# Side-chain choices for a nanobody against UPF0235 protein CIK05_01375

How does a binder grip a surface where exposed backbone, which needs hydrogen-bond partners, lies among nonpolar and acidic side chains? That is the problem this site on the bacterial UPF0235 protein CIK05_01375 poses for a nanobody. All structures and outcomes here are computed predictions, plausible but untested by experiment.

Target sequence: MKITVAVKPNSKKELVEQLADGSYMVRVNVPPVDGKANERVIELLSEYFRQPKSLIALVSGPKSKKKIFSIGNK

Starting nanobody: EVQLVESGGGVVQPGGSLRLSCAASGFTISSYMMAWYRQAAGIERELIASIFRDGRTGYVDSVKGRFTISRDNSENTMYLQMNSLRAEDTGLYYCARFPLREGFTTYWGQGTLVTVSS

The predicted pose of the binder on its target:
Amino acid sequence: MKITVAVKPNSKKELVEQLADGSYMVRVNVPPVDGKANERVIELLSEYFRQPKSLIALVSGPKSKKKIFSIGNK
Amino acid sequence: EVQLVESGGGVVQPGGSLRLSCAASGFTISSYMMAWYRQAAGIERELIASIFRDGRTGYVDSVKGRFTISRDNSENTMYLQMNSLRAEDTGLYYCARFPLREGFTTYWGQGTLVTVSS
């Protein structure tokens, strides 16, 4: 299953918020260095969707502020 | 009070079909992302299908093309149509309401059992 995520790095509070258009905003308290922010987003999505991190992958937009993640078993 | 009540589970042969229902009360079903999960013996609950606030649907690959999630807003009910059932589809099926923000509760139903046996 694929979701669109807007990632907000360097946030004081971490959150996962579902927006009215069905996309997500995820705030992380790590710097906007590639890999670190994406890794923390995966951790927060794992907790939110109650799916192991190994089933969550960034599939599009690694350097974009709007990213596509896949969730769940293949 | 928020409640989710699943129904429609049963015993079915491989290749068969079932329709699961999730009757929601205490909230408007179209205001939240809703999903179906399943739990087979000895494994954790897995996400299988979602319907988003805007009505867009999503499926995991193992059920794509066989299962259809839908909702009827006038009945405040979500459905899972399961076709071409396989032995690996056996498990306890839950509906879930996801919170709009982290820190609020995800709500679960009690589950309905689906058994696919030859």

Residues are numbered sequentially along each chain, without an antibody numbering scheme. Each round alters the current lead, the best binder so far, and is compared with it.

Round 1. The binder's CDR3 loop takes phenylalanine in place of Arg101, which rests on target Glu17, and arginine in place of Glu102, which touches target Leu15 and Val16. Does predicted binding match, exceed or fall short of the starting design's? Result: It exceeds it, and this variant becomes the current lead. Phe101 touches target Leu15 and Glu17. Arg102 keeps a backbone hydrogen bond with target Val16 and forms a salt bridge with target Glu47, though it nears the target's positive Arg40. Removing a negative charge near Glu47 may help, but neither change is tested alone.

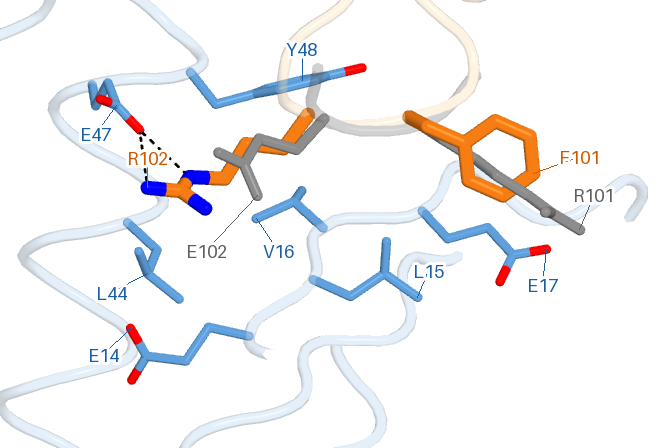
Phe101 and Arg102 replace Arg101 and Glu102 near target Leu15, Val16, Glu17 and Glu47, with old side chains gray, new ones orange and target residues blue. In every panel, a dashed line is a polar contact in that particular model; some don't hold up in repeat predictions, and the text doesn't count them.

Round 2. CDR2 takes leucine in place of Arg53, which hydrogen-bonds to the backbone of target Gln18, and aspartate in place of Gly58, which grazes target Met1. What does this do to modelled affinity? Result: It lowers it sharply. No reliable bound arrangement emerges, so a lost hydrogen bond and crowding near Met1 are only possible causes.

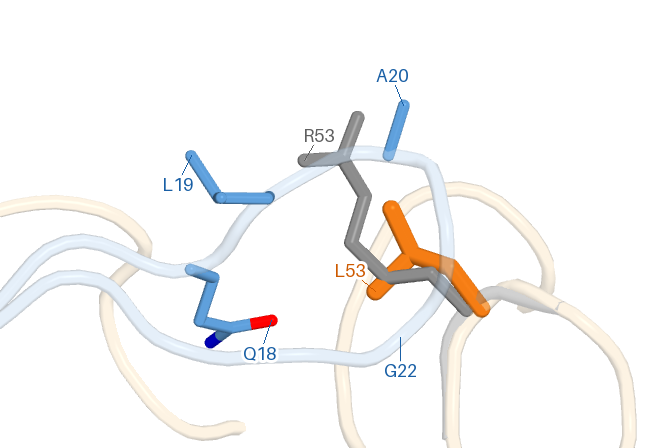
Leucine replaces Arg53, overlaid on the earlier pose, near target Gln18, Leu19 and Ala20.

Round 3. The binder takes asparagine in place of Asp54, which lies against target Asp21, and arginine in place of Phe101, which touches target Leu15 and Glu17. Is the pair predicted to be beneficial, detrimental or neutral? Result: Beneficial, and both changes enter the current lead. Asn54 hydrogen-bonds to the backbone of target Asp21, while the restored Arg101 forms a salt bridge with target Glu17. Both plausibly suit this acidic stretch, one removing repulsion and the other adding attraction.

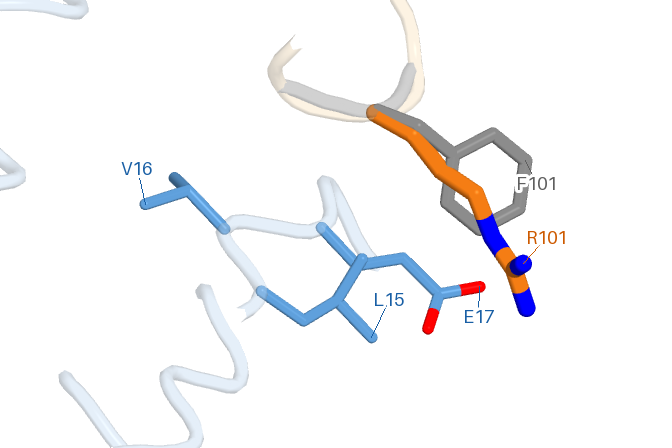
Arginine replaces Phe101 beside target Leu15, Val16 and Glu17.

Round 4. CDR3 takes tyrosine in place of Pro99, which sits against target Tyr48 and bonds through its backbone to target Gln18 and Tyr48. What is the expected change in affinity? Result: A large decrease. The variant cannot be placed with confidence. Proline's compact, rigid ring may hold the loop in the shape those hydrogen bonds require.

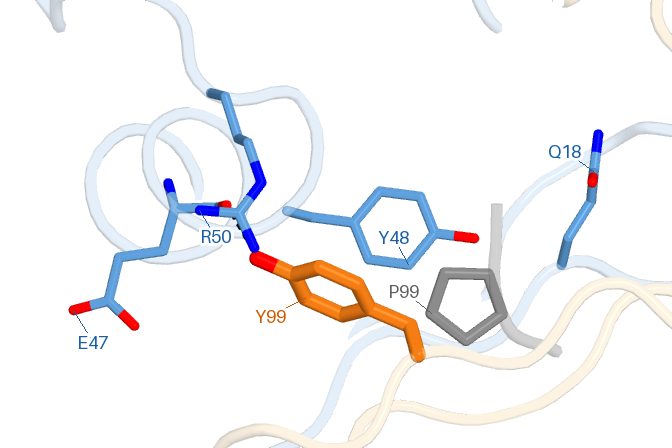
Tyrosine replaces Pro99 near target Gln18 and Tyr48.

Round 5. The binder carries isoleucine in place of Arg53, which lies along target Gln18 to Ala20, and glycine in place of Arg101, the partner of target Glu17. What happens to predicted binding? Result: It deteriorates. Ile53 reaches only target Gln18, Gly101 forms no salt bridge, and binder Met33, Phe98 and Pro99 lose their backbone bonds to Gln18. Shorter reach and a looser CDR3 could both contribute.

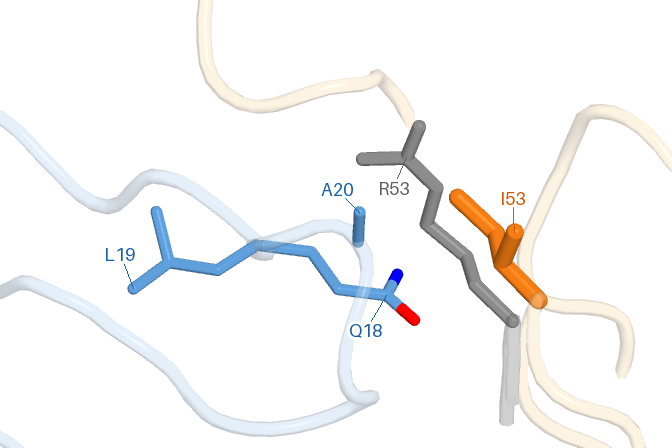
Isoleucine replaces Arg53 beside target Gln18, Leu19 and Ala20.

Round 6. CDR3 takes asparagine in place of Leu100, which rests on target Gln18, and phenylalanine in place of Arg102, which pairs with target Glu47. Is modelled binding preserved? Result: Yes, essentially, and the current lead stays. Both positions keep their backbone hydrogen bonds, and Phe102 lies against target Val16, Glu47 and Tyr48. That packing, with relief from the like charge of target Arg40, may offset the lost salt bridge.

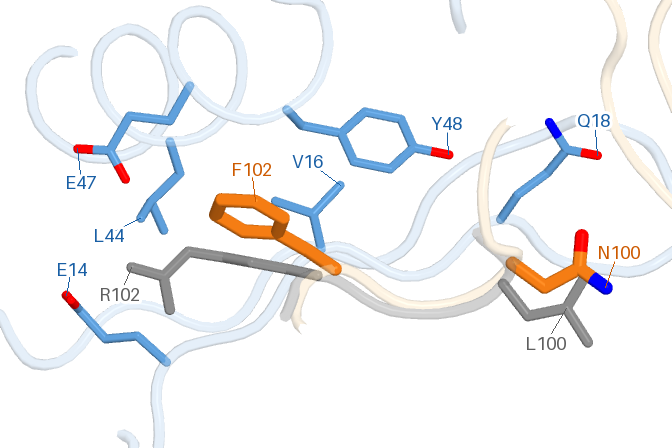
Asn100 and Phe102 replace Leu100 and Arg102 near target Val16, Gln18, Glu47 and Tyr48.

Round 7. Asparagine in place of Leu100, beside target Gln18, now comes with valine in place of Arg101, which contacts target Leu15 and Glu17. Does predicted binding match, exceed or fall short of the current lead's? Result: It roughly matches it, and neither change is kept. Asn100 retains the backbone pairing with target Gln18, and Val101 touches target Glu17 without a salt bridge, suggesting that this charge pair is dispensable.

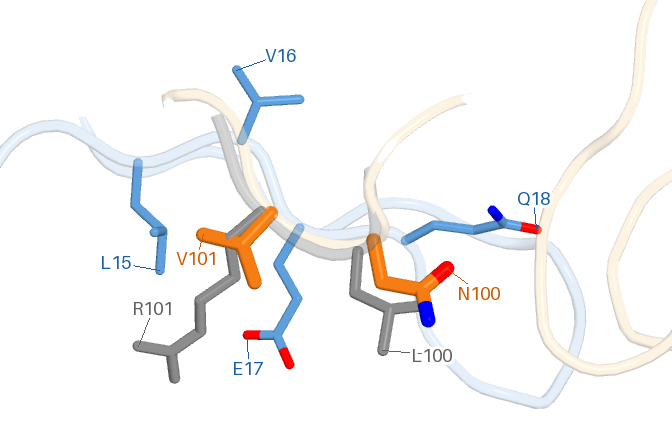
Asn100 and Val101 replace Leu100 and Arg101 along target Leu15 to Gln18.

Round 8. The binder takes valine in place of CDR1's Met33, which touches target Phe49, and methionine in place of CDR2's Phe52, which covers target Met1, Ile3 and Tyr24. What does this do to computed affinity? Result: It lowers it greatly, leaving no dependable complex to inspect. Both replacements are nonpolar, so this patch may demand a particular reach and shape as well.

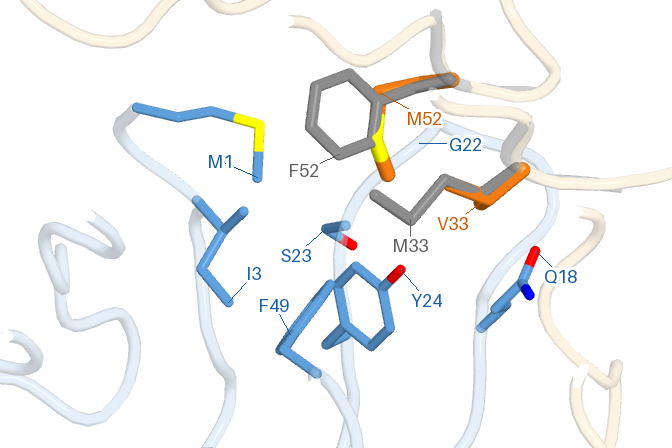
Val33 and Met52 replace Met33 and Phe52, overlaid on the earlier pose, near target Met1, Ile3, Tyr24 and Phe49.

Round 9. The changes are valine in place of Gly58, which skims target Met1, and isoleucine in place of Arg102, which contacts target Val16, Leu44 and Glu47. Which label fits the prediction: beneficial, detrimental or neutral? Result: Strongly detrimental. Val58 presses on target Met1, while binder Phe52 loses that contact and binder Leu47 leaves target Ile71. Ile102 makes contacts much like those of the tolerated Phe102, so crowding at position 58 is the likelier cause, though it is not isolated.

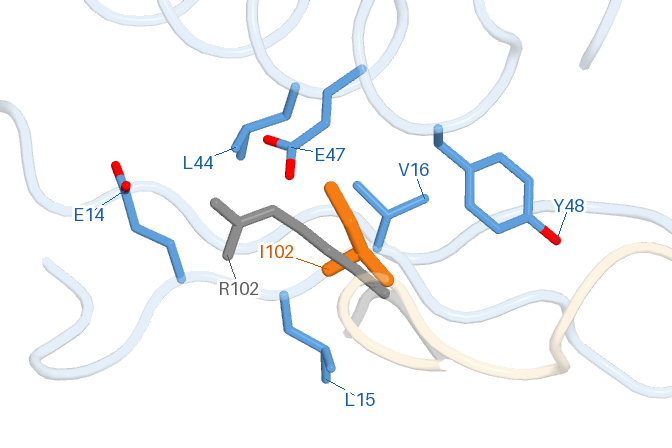
Isoleucine replaces Arg102 near target Leu15, Val16, Glu47 and Tyr48.

Round 10. The binder takes arginine in place of Asn54, which bonds to the backbone of target Asp21, and tryptophan in place of CDR3's Phe98, which meets target Tyr48 and Phe49. What is the expected change in affinity? Result: A decrease. Arg54 bonds to the backbone of target Ala20 instead. Trp98 extends to target Met1, which loses contact with binder Ser50 and Phe52. The larger ring may displace its neighbors, although either change could be responsible.

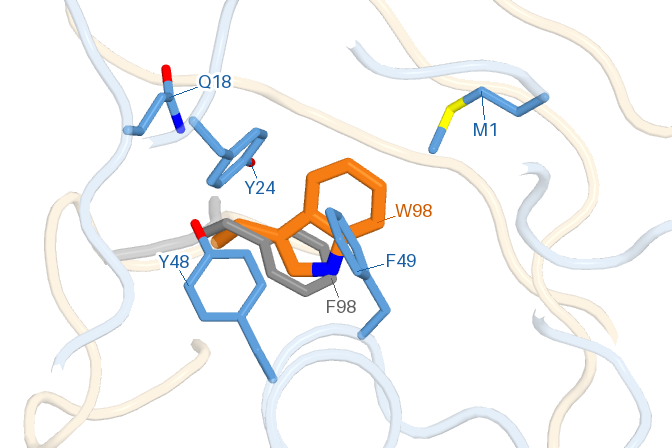
Tryptophan replaces Phe98 among target Met1, Tyr24, Tyr48 and Phe49.

Round 11. The binder carries glutamate in place of Met33, which touches target Phe49, and tryptophan in place of Asn54, which fits against target Asp21 and Gly22. What happens to predicted binding? Result: It deteriorates severely, and the binder's placement becomes uncertain. A charge in a nonpolar patch and a bulky ring against the target's loop are both plausible liabilities.

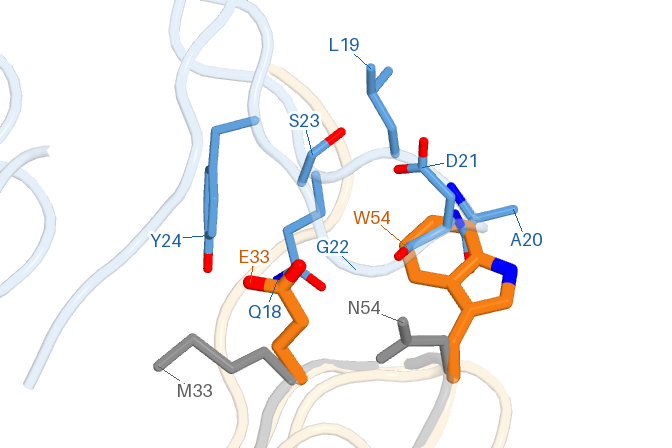
Glu33 and Trp54 replace Met33 and Asn54, overlaid on the earlier pose, near target Gln18, Asp21 and Tyr24.

Round 12. Tryptophan in place of Asn54, beside target Asp21, now comes with isoleucine in place of CDR2's Tyr59, whose backbone pairs with that of target Met1. Is modelled binding preserved? Result: No, it is greatly reduced, with no trustworthy contacts to read. Sharing Trp54 with the previous round makes that residue a suspect, but does not clear Ile59.

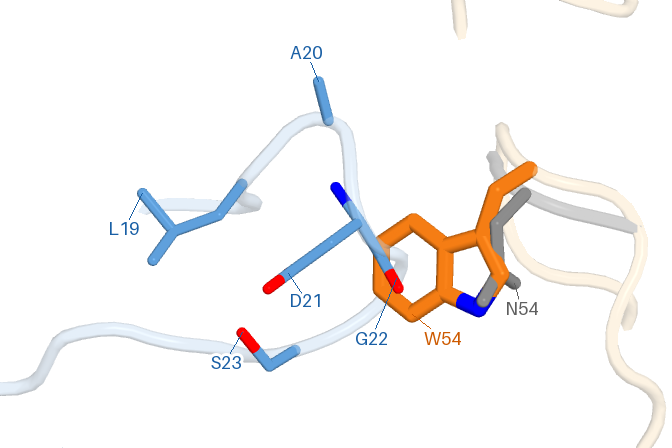
Tryptophan replaces Asn54, overlaid on the earlier pose, beside target Ala20, Asp21 and Gly22.

Round 13. The only change is histidine in place of Arg102, which touches target Val16 and Leu44 and pairs with target Glu47. Does predicted binding match, exceed or fall short of the current lead's? Result: It falls short. His102 keeps the backbone bond with target Val16, hydrogen-bonds to target Glu47 and touches target Tyr48. The salt bridge is gone, but Phe102 also lacks it, so the contacts do not readily explain the drop.

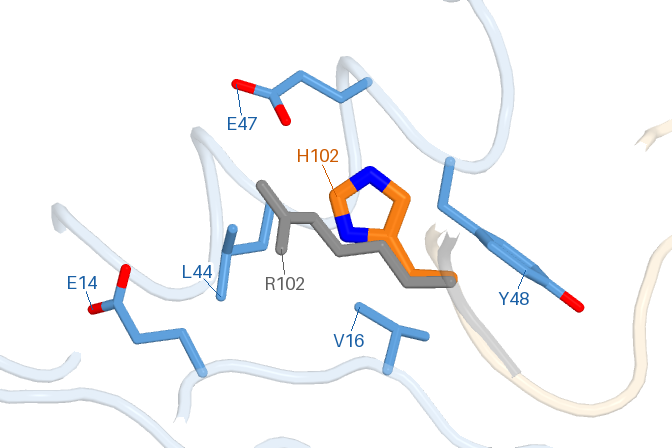
Histidine replaces Arg102 near target Val16, Glu47 and Tyr48.

Round 14. CDR2 takes valine in place of Ser50, which sits against target Met1. What does this do to computed affinity? Result: It lowers it. Val50 still touches Met1, but binder Phe52 no longer does, and binder Arg53 and Asn54 lose some packing. The branched side chain may be too wide for the space.

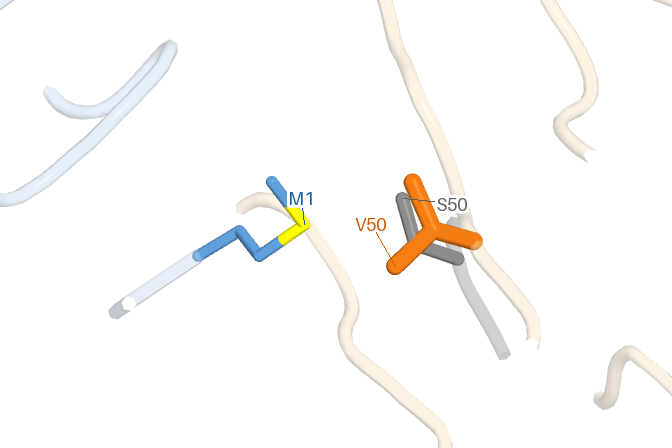
Valine replaces Ser50 beside target Met1.

Round 15. CDR3 takes isoleucine in place of Pro99, whose backbone bonds to target Gln18 and Tyr48. Is this predicted to be beneficial, detrimental or neutral? Result: Strongly detrimental, with no convincing bound structure. Aliphatic and aromatic replacements both fare badly, which suggests that proline's backbone geometry is what matters.

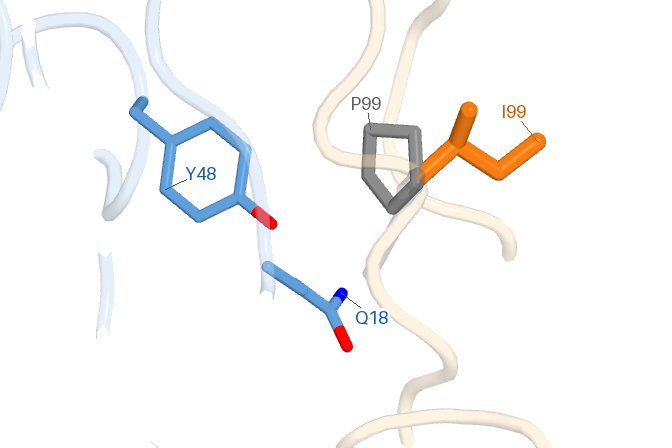
Isoleucine replaces Pro99, overlaid on the earlier pose, near target Gln18 and Tyr48.

Round 16. The binder takes threonine in place of Arg102, which pairs with target Glu47 and lies near target Leu44 and Arg40. What is the expected change in affinity? Result: An increase, and this variant becomes the current lead. Thr102 touches target Leu15, keeps the backbone pairing with target Val16 and adds a hydroxyl bond to that same backbone. Binder Asp61 gains hydrogen bonds to target Asn73. These bonds, with relief from repulsion by Arg40, may outweigh the salt bridges lost at binder positions 101 and 102.

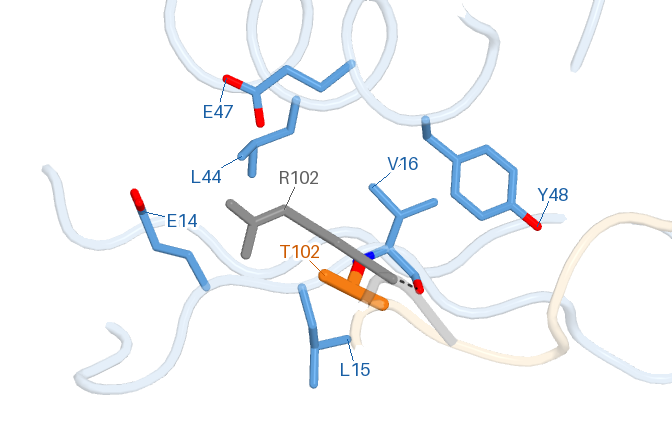
Threonine replaces Arg102 near target Leu15, Val16 and Glu47.

The round 16 variant is the best overall, with a confidently modelled interface and predicted binding far better than the starting design's. It carries asparagine in place of Asp54 and threonine in place of Glu102, while position 101 is back to arginine.

Final nanobody: EVQLVESGGGVVQPGGSLRLSCAASGFTISSYMMAWYRQAAGIERELIASIFRNGRTGYVDSVKGRFTISRDNSENTMYLQMNSLRAEDTGLYYCARFPLRTGFTTYWGQGTLVTVSS

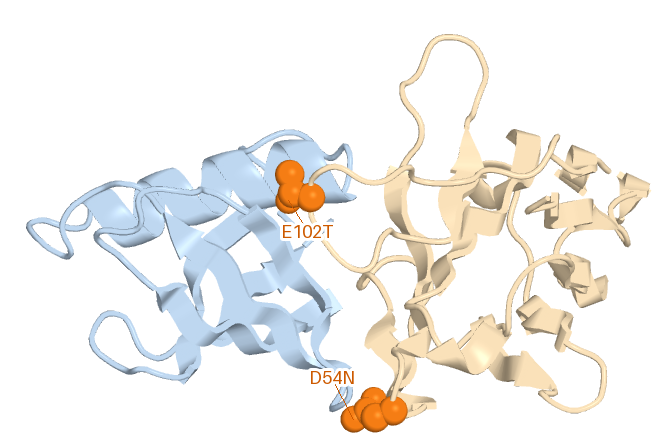
The whole final complex shows the target in pale blue and the binder in pale orange, with Asn54 and Thr102 as orange spheres.

What does this target want from a binder? The predictions favor hydrogen bonds to its exposed backbone. Binder positions 100 and 102 pair with target Gln18 and Val16, and threonine, whose hydroxyl joins in, is the best residue tried at 102. Positions 100 and 101 tolerate some variety, and salt bridges appear optional. In CDR2, the favored residues are a long hydrogen-bond donor, Arg53, at target Gln18 and a small neutral amide, Asn54, at target Asp21.

The predictions also favor closely fitted nonpolar packing: binder Met33 and Phe98 against target Phe49, rigid Pro99 against target Tyr48, and aromatic Phe52 over target Met1, Ile3 and Tyr24, with small residues at positions 50 and 58. Framework residues Tyr37, Arg45, Leu47 and Asp61 extend the binder's contact surface but are never varied.

The clearest things to avoid are replacing Pro99, valine at 50 and histidine at 102, each tested alone. Paired changes argue less directly against a side chain at 58, bulk at 54 or 98, aliphatic residues at 53, glycine at 101, and disturbing Met33 or Phe52.